Side-chain replacements in a minibinder against the HicA-like protein YcfA

A site that mixes lysine and arginine side chains, exposed loop backbone and small nonpolar patches asks a binder to satisfy polar groups while fitting closely around them. Such a site lies on the bacterial predicted RNA-binding protein YcfA, a member of the HicA-like mRNA interferase family with a dsRBD-like fold.

Target sequence, possibly one domain of the protein: MRLPHEDTCPYRWDTMPDMKVKEFISLLERDGWIQVRQKGSHRQFRHPTKPGTVTVAGKPSADIPPGTLASALKQAGLTLGE

Starting sequence of the 94-residue minibinder: SEEAIYQQYLAEIKEALAGKVSDETIENALAYLVEKYVPRALELLASPDDDDEGDILDEQMHDDLINKFGFSDDNADKFLQYFAGMIAELAENQ

This is the structural model for those sequences.
Amino acid sequence: MRLPHEDTCPYRWDTMPDMKVKEFISLLERDGWIQVRQKGSHRQFRHPTKPGTVTVAGKPSADIPPGTLASALKQAGLTLGE
Amino acid sequence: SEEAIYQQYLAEIKEALAGKVSDETIENALAYLVEKYVPRALELLASPDDDDEGDILDEQMHDDLINKFGFSDDNADKFLQYFAGMIAELAENQ
């Protein structure tokens, strides 16, 4: 069951697409994000012209939890084309 | 808030492991891992340095889920995928 918090997040958990960690990393890299550190299962990315650091958690072959994907997209300033 | 993040991930884990791990075991395992590992994990994510300690913590958490809470290897992997996401979100709220 998902938290009813859709008004503060553009993506609802029940409509989030299935995406693997490696697929999200590829999406970040296509947008220009570069991995600068790795702390265990956490990879940290920076972008040459965007502020902040995006942390991607988990094994590359694993599915991203819906809340994690929504938060990571927000941090990266990205939306999935819908 | 940190409480909202915790409750979000607890609910997500319960759904992901429904029929595989009881709600009570999930609640106990999450509370244990948060108390034991989150403070250090957040320190590591805040550090600009690379190191291998994160790998050590990940291995320890996996071992604890199996040995202390009776998770199968696959269920521990699934739990930790959500737990890693929770840590990342907590770090963004520091």

Nothing here is measured in an assay; all structures and all effects on binding are a model's predictions.

In the starting complex, binder helix 1 meets target Trp13, Gly67 and Thr68. Helix 2, the following loop and helix 3 gather around the target segment from Arg37 to Gln44. Helix 4 lies across target His42, Thr55, the loop from Lys59 to Pro65, and the helix bearing Ser71 and Gln75. Each round makes replacements in the binder and is compared with the baseline, the best design up to that point.

Round 1. The pair p.Leu45Ile and p.Asp51Thr ranks far lower than the starting design. Binder Leu45, in helix 2, rests against target Lys39 and His42 and hydrogen-bonds through its backbone to Gln44, while Asp51, in the binder's loop, only grazes target Gln38 and Lys39. The variant cannot be placed reliably on the target. Disturbed packing at position 45 is a plausible cause, but the two replacements are not separated.

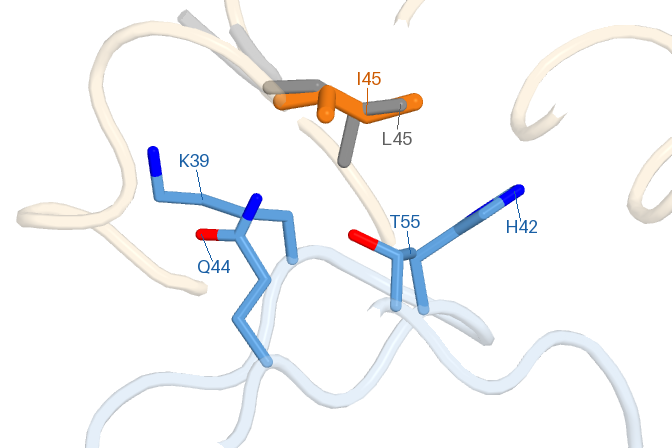
The p.Leu45Ile replacement, overlaid on the baseline's pose near target Lys39, His42, Gln44 and Thr55, with the old side chain gray, the new one orange and target residues blue. Only one of the repeated predictions is pictured each time, with dashes for its possible hydrogen bonds; the text goes by what most predictions agree on, which may be fewer bonds.

Round 2. The replacement p.Ala41Tyr is predicted to be beneficial and enters the baseline. Ala41, in helix 2, has no lasting contact with the target. Tyrosine reaches target His42, packing against it and hydrogen-bonding to it, and also bonds to the backbone of Lys39. These additions apparently outweigh a lost contact between binder Asp50 and target Arg37.

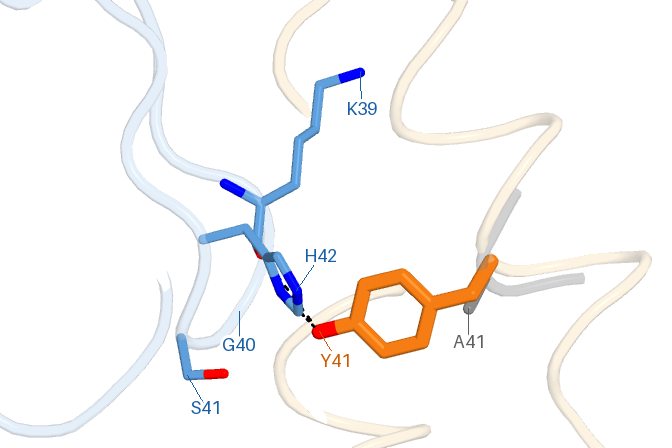
The p.Ala41Tyr replacement beside target Lys39, Gly40, Ser41 and His42.

Round 3. With p.Leu45Thr, the design ranks far lower. Leucine's seat against target Lys39 and His42 gives way to a complex too uncertain to interpret. Threonine is shorter, more polar and branched at the β-carbon, so it probably neither fills the same space nor suits the helix as well.

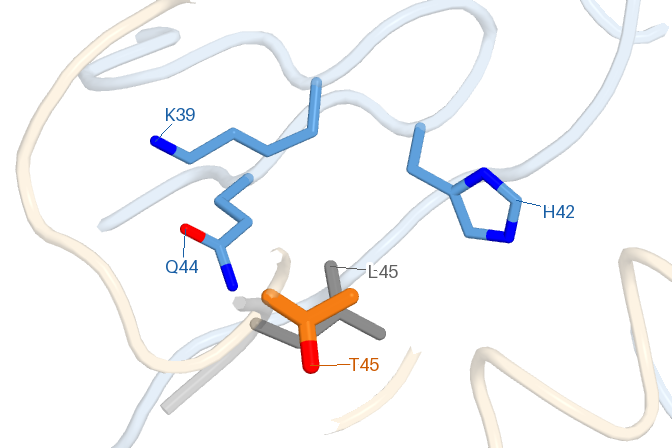
The p.Leu45Thr replacement with target Lys39, His42 and Gln44.

Round 4. Introducing p.Gly54Tyr is predicted to be strongly deleterious. Gly54, in helix 3, lies just within reach of target Lys39 and Gly40, and the variant has no dependable binding arrangement. The absence of a side chain may be what lets this helix approach the target loop.

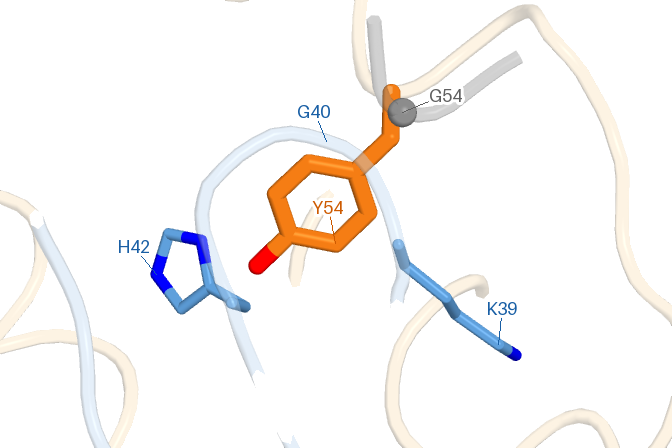
The p.Gly54Tyr replacement near target Lys39, Gly40 and His42.

Round 5. The replacement p.Asp55Ser is predicted to be neutral and is not kept. Aspartate and serine both merely brush target Gly40 from helix 3, suggesting that the negative charge here contributes little.

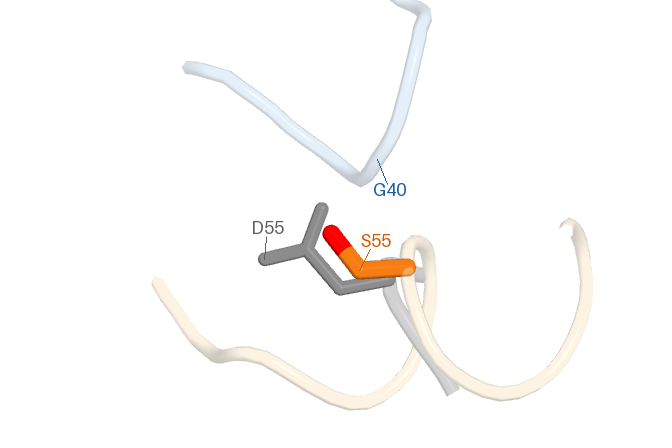
The p.Asp55Ser replacement next to target Gly40.

Round 6. Together, p.Asp55His and p.Gly85Leu rank lower. His55 sits more firmly on target Gly40 than aspartate does. In helix 4, Gly85 scarcely meets target Ala57 and Thr68, whereas leucine presses on Ala57 and Pro65. However, binder Glu12 loses target Pro66 and Gly67, and binder Gln81 loses its hydrogen bond to the Lys59 backbone. The added bulk may shift the binder, though neither replacement can be singled out.

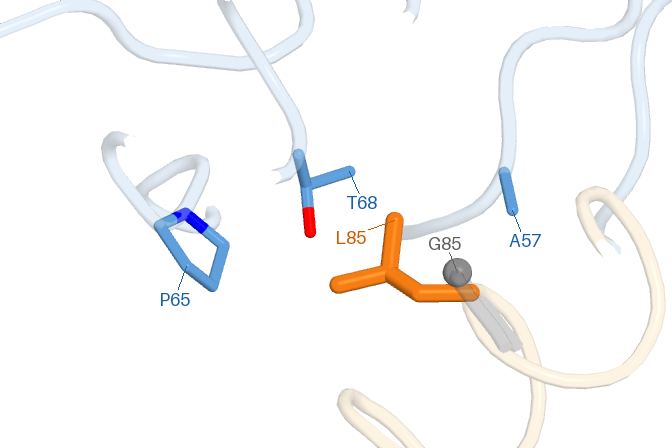
The p.Gly85Leu replacement among target Ala57, Pro65 and Thr68.

Round 7. The p.Ala11Gly variant ranks about level with the baseline, which is retained. Neither residue at this helix 1 position keeps in contact with the target, and glycine's weaker preference for helices carries no evident cost.

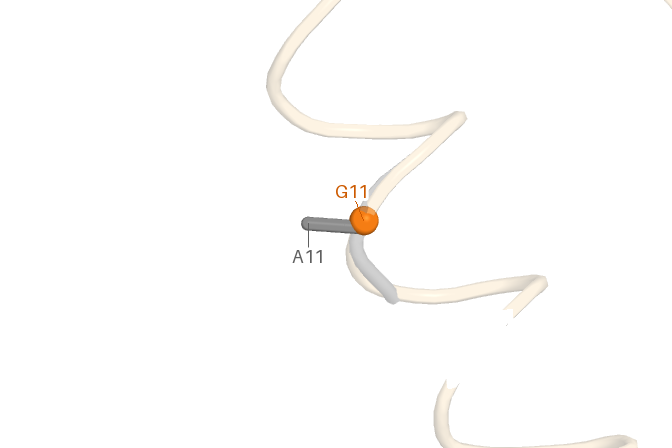
The p.Ala11Gly replacement, with no target residue close enough to be drawn.

Round 8. Combining p.Asp51His with p.Asp77Phe is predicted to be deleterious. Binder position 51 trades a faint contact with target Lys39 for one with Gln38. In helix 4, Asp77 forms a salt bridge with target Lys59, while phenylalanine only lies against Lys59 and Ala62. Removing two carboxylates near target lysines probably weakens charge complementarity, but each one's share is unknown.

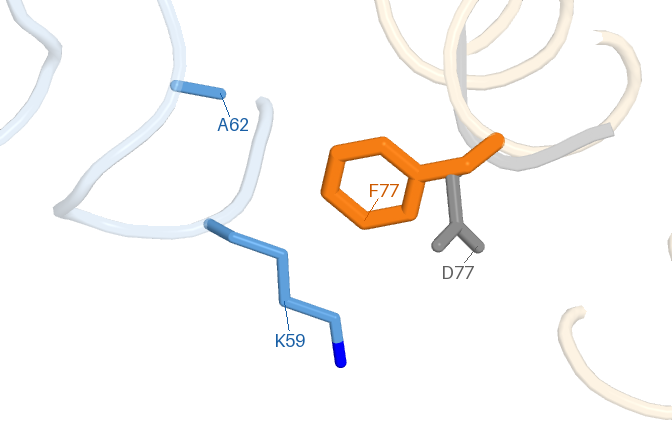
The p.Asp77Phe replacement beside target Lys59 and Ala62.

Round 9. The design carrying p.Glu12Arg and p.Ile87Lys ranks far lower. Binder Glu12, in helix 1, touches target Pro66 and hydrogen-bonds to the Gly67 backbone, and Ile87, in helix 4, leans on target His42. No trustworthy complex emerges for the variant. Both replacements bring positive charge toward an already basic site, and either or both could be responsible.

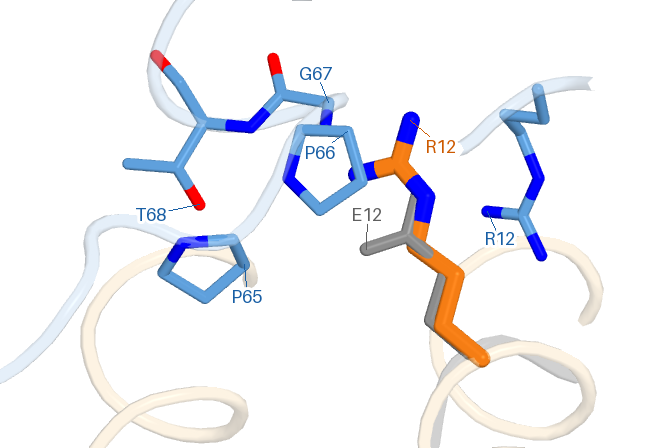
The p.Glu12Arg replacement, overlaid on the baseline's pose near target Arg12, Pro65, Pro66, Gly67 and Thr68.

Round 10. The pair p.Tyr41Leu and p.Gln81Ala is predicted to be strongly deleterious. Leucine keeps none of tyrosine's contacts with target Lys39 and His42. Gln81, in helix 4, hydrogen-bonds to the backbone of target Ala57, Lys59 and Asp63 and packs against Ala62 and Pro65, whereas alanine only skims Asp63 and Pro65. Binder Glu12 also parts from target Pro66 and Gly67. Losing two sets of hydrogen bonds at once likely accounts for the size of the drop.

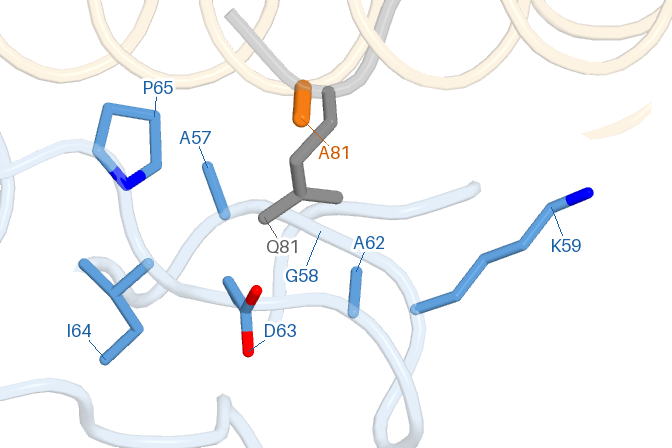
The p.Gln81Ala replacement facing target Ala57, Lys59, Ala62, Asp63 and Pro65.

Round 11. With p.Asp58Leu, the design ranks far lower. Binder Asp58, in helix 3, hydrogen-bonds to the backbone of target Ser41, and the variant's position on the target is uncertain. A leucine side chain cannot accept that bond and may leave a backbone amide without a partner.

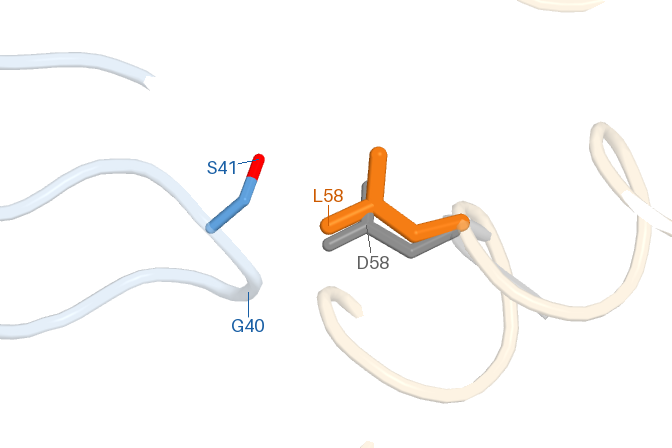
The p.Asp58Leu replacement, overlaid on the baseline's pose near target Gly40 and Ser41.

Round 12. Together, p.Glu15His and p.Glu89Asn rank higher, and both are carried forward. His15, in helix 1, rests on target Trp13 as glutamate does. Asn89, in helix 4, preserves the packing against target Ser71 and adds a hydrogen bond to it, and binder Gln8 comes into contact with target Tyr11. A ring beside tryptophan and a shorter amide beside serine could each help, but the gain belongs to the pair.

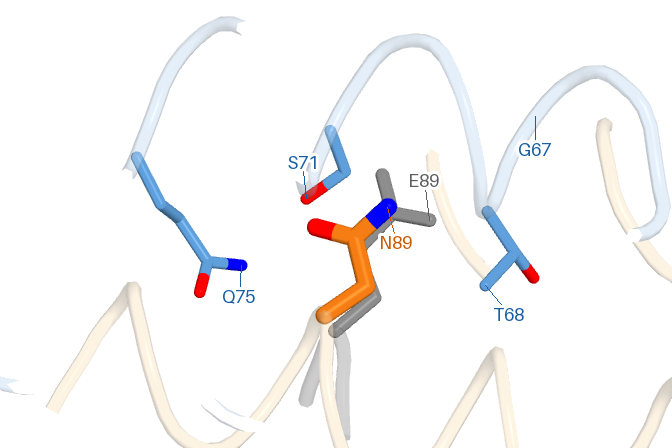
The p.Glu89Asn replacement with target Gly67, Thr68, Ser71 and Gln75.

Round 13. The replacement p.Glu92Ala is predicted to be beneficial and joins the baseline. Both side chains meet target Gln75 from helix 4. Elsewhere, binder Leu45 gains contact with target Thr55, while binder Gln8 leaves target Tyr11. Alanine favors helices and may avoid the cost of partly burying a charge, although the local contacts do not explain the gain.

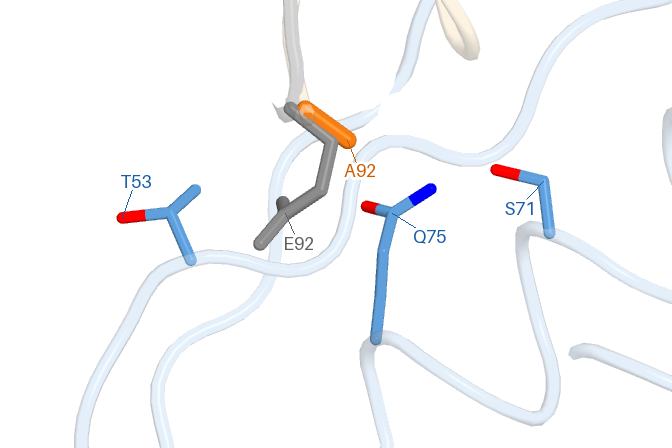
The p.Glu92Ala replacement near target Thr53, Ser71 and Gln75.

Round 14. The p.Gln81Trp variant ranks far lower. In the current baseline, Gln81 packs against target Ala62 without showing its earlier hydrogen bonds. Tryptophan keeps that contact, but the salt bridge from binder Asp77 to target Lys59 disappears. The indole may be a poor fit for this loop and disturb the neighboring ion pair.

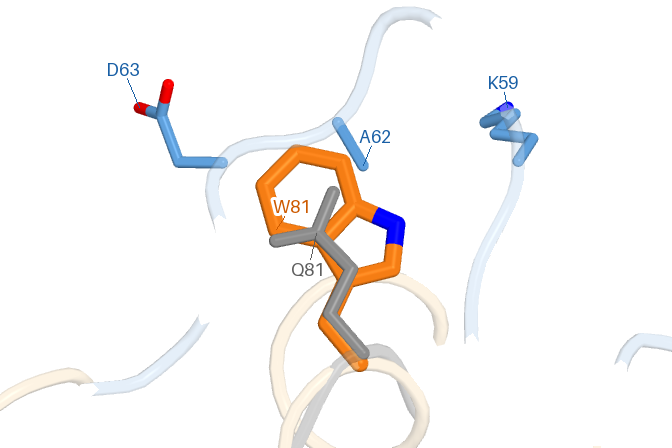
The p.Gln81Trp replacement beside target Lys59, Ala62 and Asp63.

Round 15. Introducing p.Leu45Trp is predicted to be strongly deleterious. Tryptophan still touches target Lys39, His42 and Thr55, but simple packing replaces the backbone hydrogen bond to Gln44. Binder Tyr41 and Ala84 lose their hydrogen bonds to target His42, and binder Asp58 loses its bond to Ser41. The large ring appears to wedge the surrounding polar groups apart.

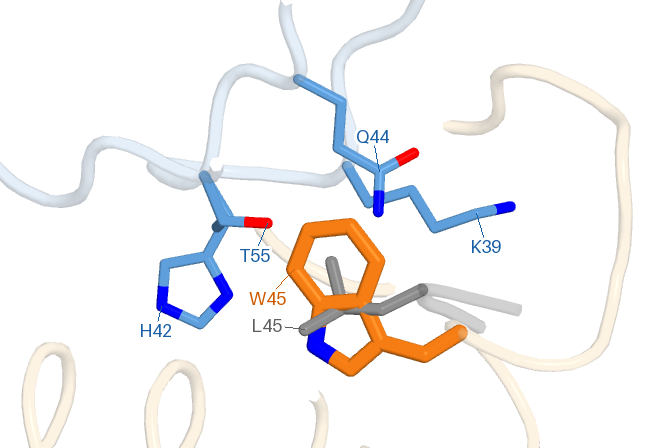
The p.Leu45Trp replacement among target Lys39, His42, Gln44 and Thr55.

Round 16. The combination of p.Ala11Pro and p.Tyr41Glu ranks lower. Proline gives up the marginal contact that binder Ala11 now has with target Trp13, and may strain helix 1. Glutamate hardly reaches target His42 and makes neither of tyrosine's hydrogen bonds. The baseline's salt bridge between binder Asp51 and target Lys39 is also lost. Either replacement could contribute to the decline.

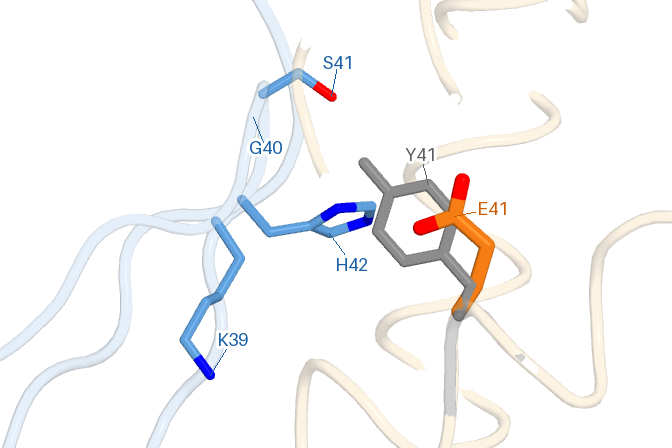
The p.Tyr41Glu replacement with target Lys39, Gly40, Ser41 and His42.

Round 17. Pairing p.Gln81Met with p.Asn89Glu is predicted to be strongly deleterious. Methionine extends the packing from target Ala62 to Gly58 and Pro65, position 89 stays against target Ser71, and binder Ala11 gains contact with target Tyr11. As in round 14, however, binder Asp77 loses its salt bridge to target Lys59. That shared loss points tentatively to position 81, though the restored Glu89 may also matter.

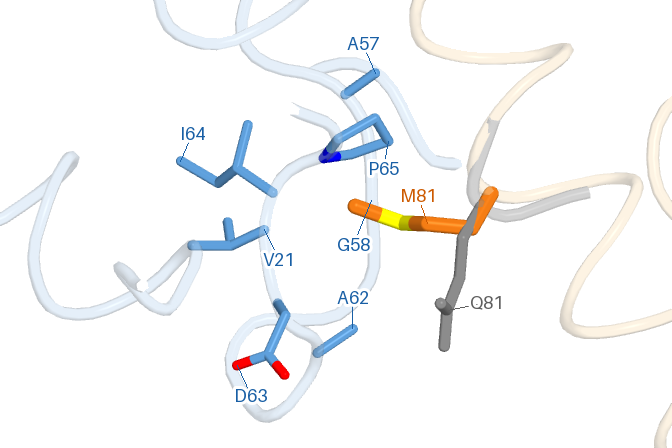
The p.Gln81Met replacement near target Ala57, Gly58, Ala62, Asp63 and Pro65.

Round 18. With p.Ala84Leu, the design ranks lower. This helix 4 position keeps its backbone hydrogen bond to target His42, and leucine adds packing against the same residue. Binder Asp58 gains a hydrogen bond to target Ser41, but binder Asp77 again loses its salt bridge to Lys59. The larger side chain may nudge helix 4 out of place.

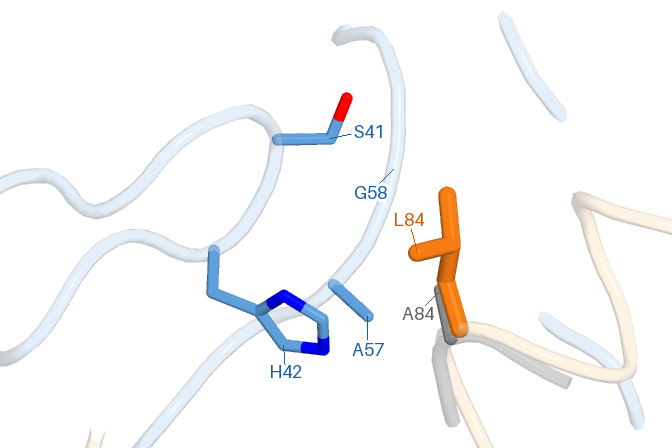
The p.Ala84Leu replacement beside target Ser41, His42, Ala57 and Gly58.

The best design overall is that of round 13, which carries p.Glu15His, p.Ala41Tyr, p.Glu89Asn and p.Glu92Ala. It ranks far higher than the starting design, and its interface is predicted with confidence.

Final sequence: SEEAIYQQYLAEIKHALAGKVSDETIENALAYLVEKYVPRYLELLASPDDDDEGDILDEQMHDDLINKFGFSDDNADKFLQYFAGMIANLAANQ

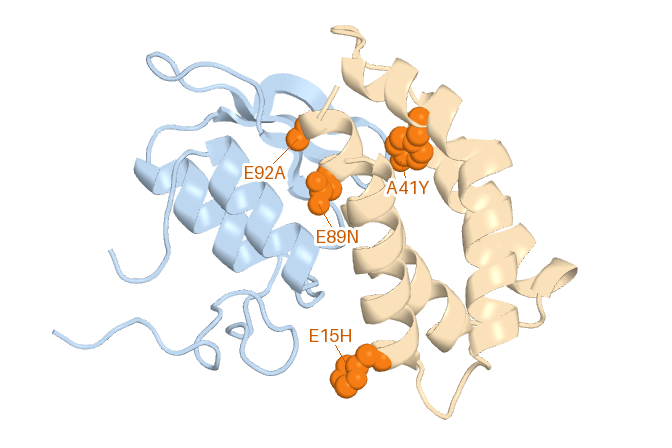
The whole final complex, with the target pale blue, the binder pale orange and the side chains that differ from the start as orange spheres.

The predictions favor a binder that closely surrounds the target segment from Lys39 to His42. Tyrosine at binder position 41 supplies both a ring and hydrogen bonds. Position 45 prefers leucine, a medium-sized nonpolar side chain, over threonine or tryptophan. Aspartate at 58 pairs with the target backbone, and glycine at 54 appears to leave needed room.

Along helix 4, the favored residues are Asp77 opposite target Lys59, glutamine at 81, and alanine at 84 and 92. Evidence from paired replacements only, which is less certain and includes that for Asp77, also supports binder Glu12 by target Gly67, Asp51 by Lys39, Ile87 on His42, His15 on Trp13, Asn89 by Ser71, and glycine at 85. Binder positions 11 and 55 tolerate the smaller residues tried alone there. The predictions argue against removing acidic partners of the target's lysines, bringing positive charge to this face, and adding bulk that gains packing at the expense of existing hydrogen bonds or salt bridges.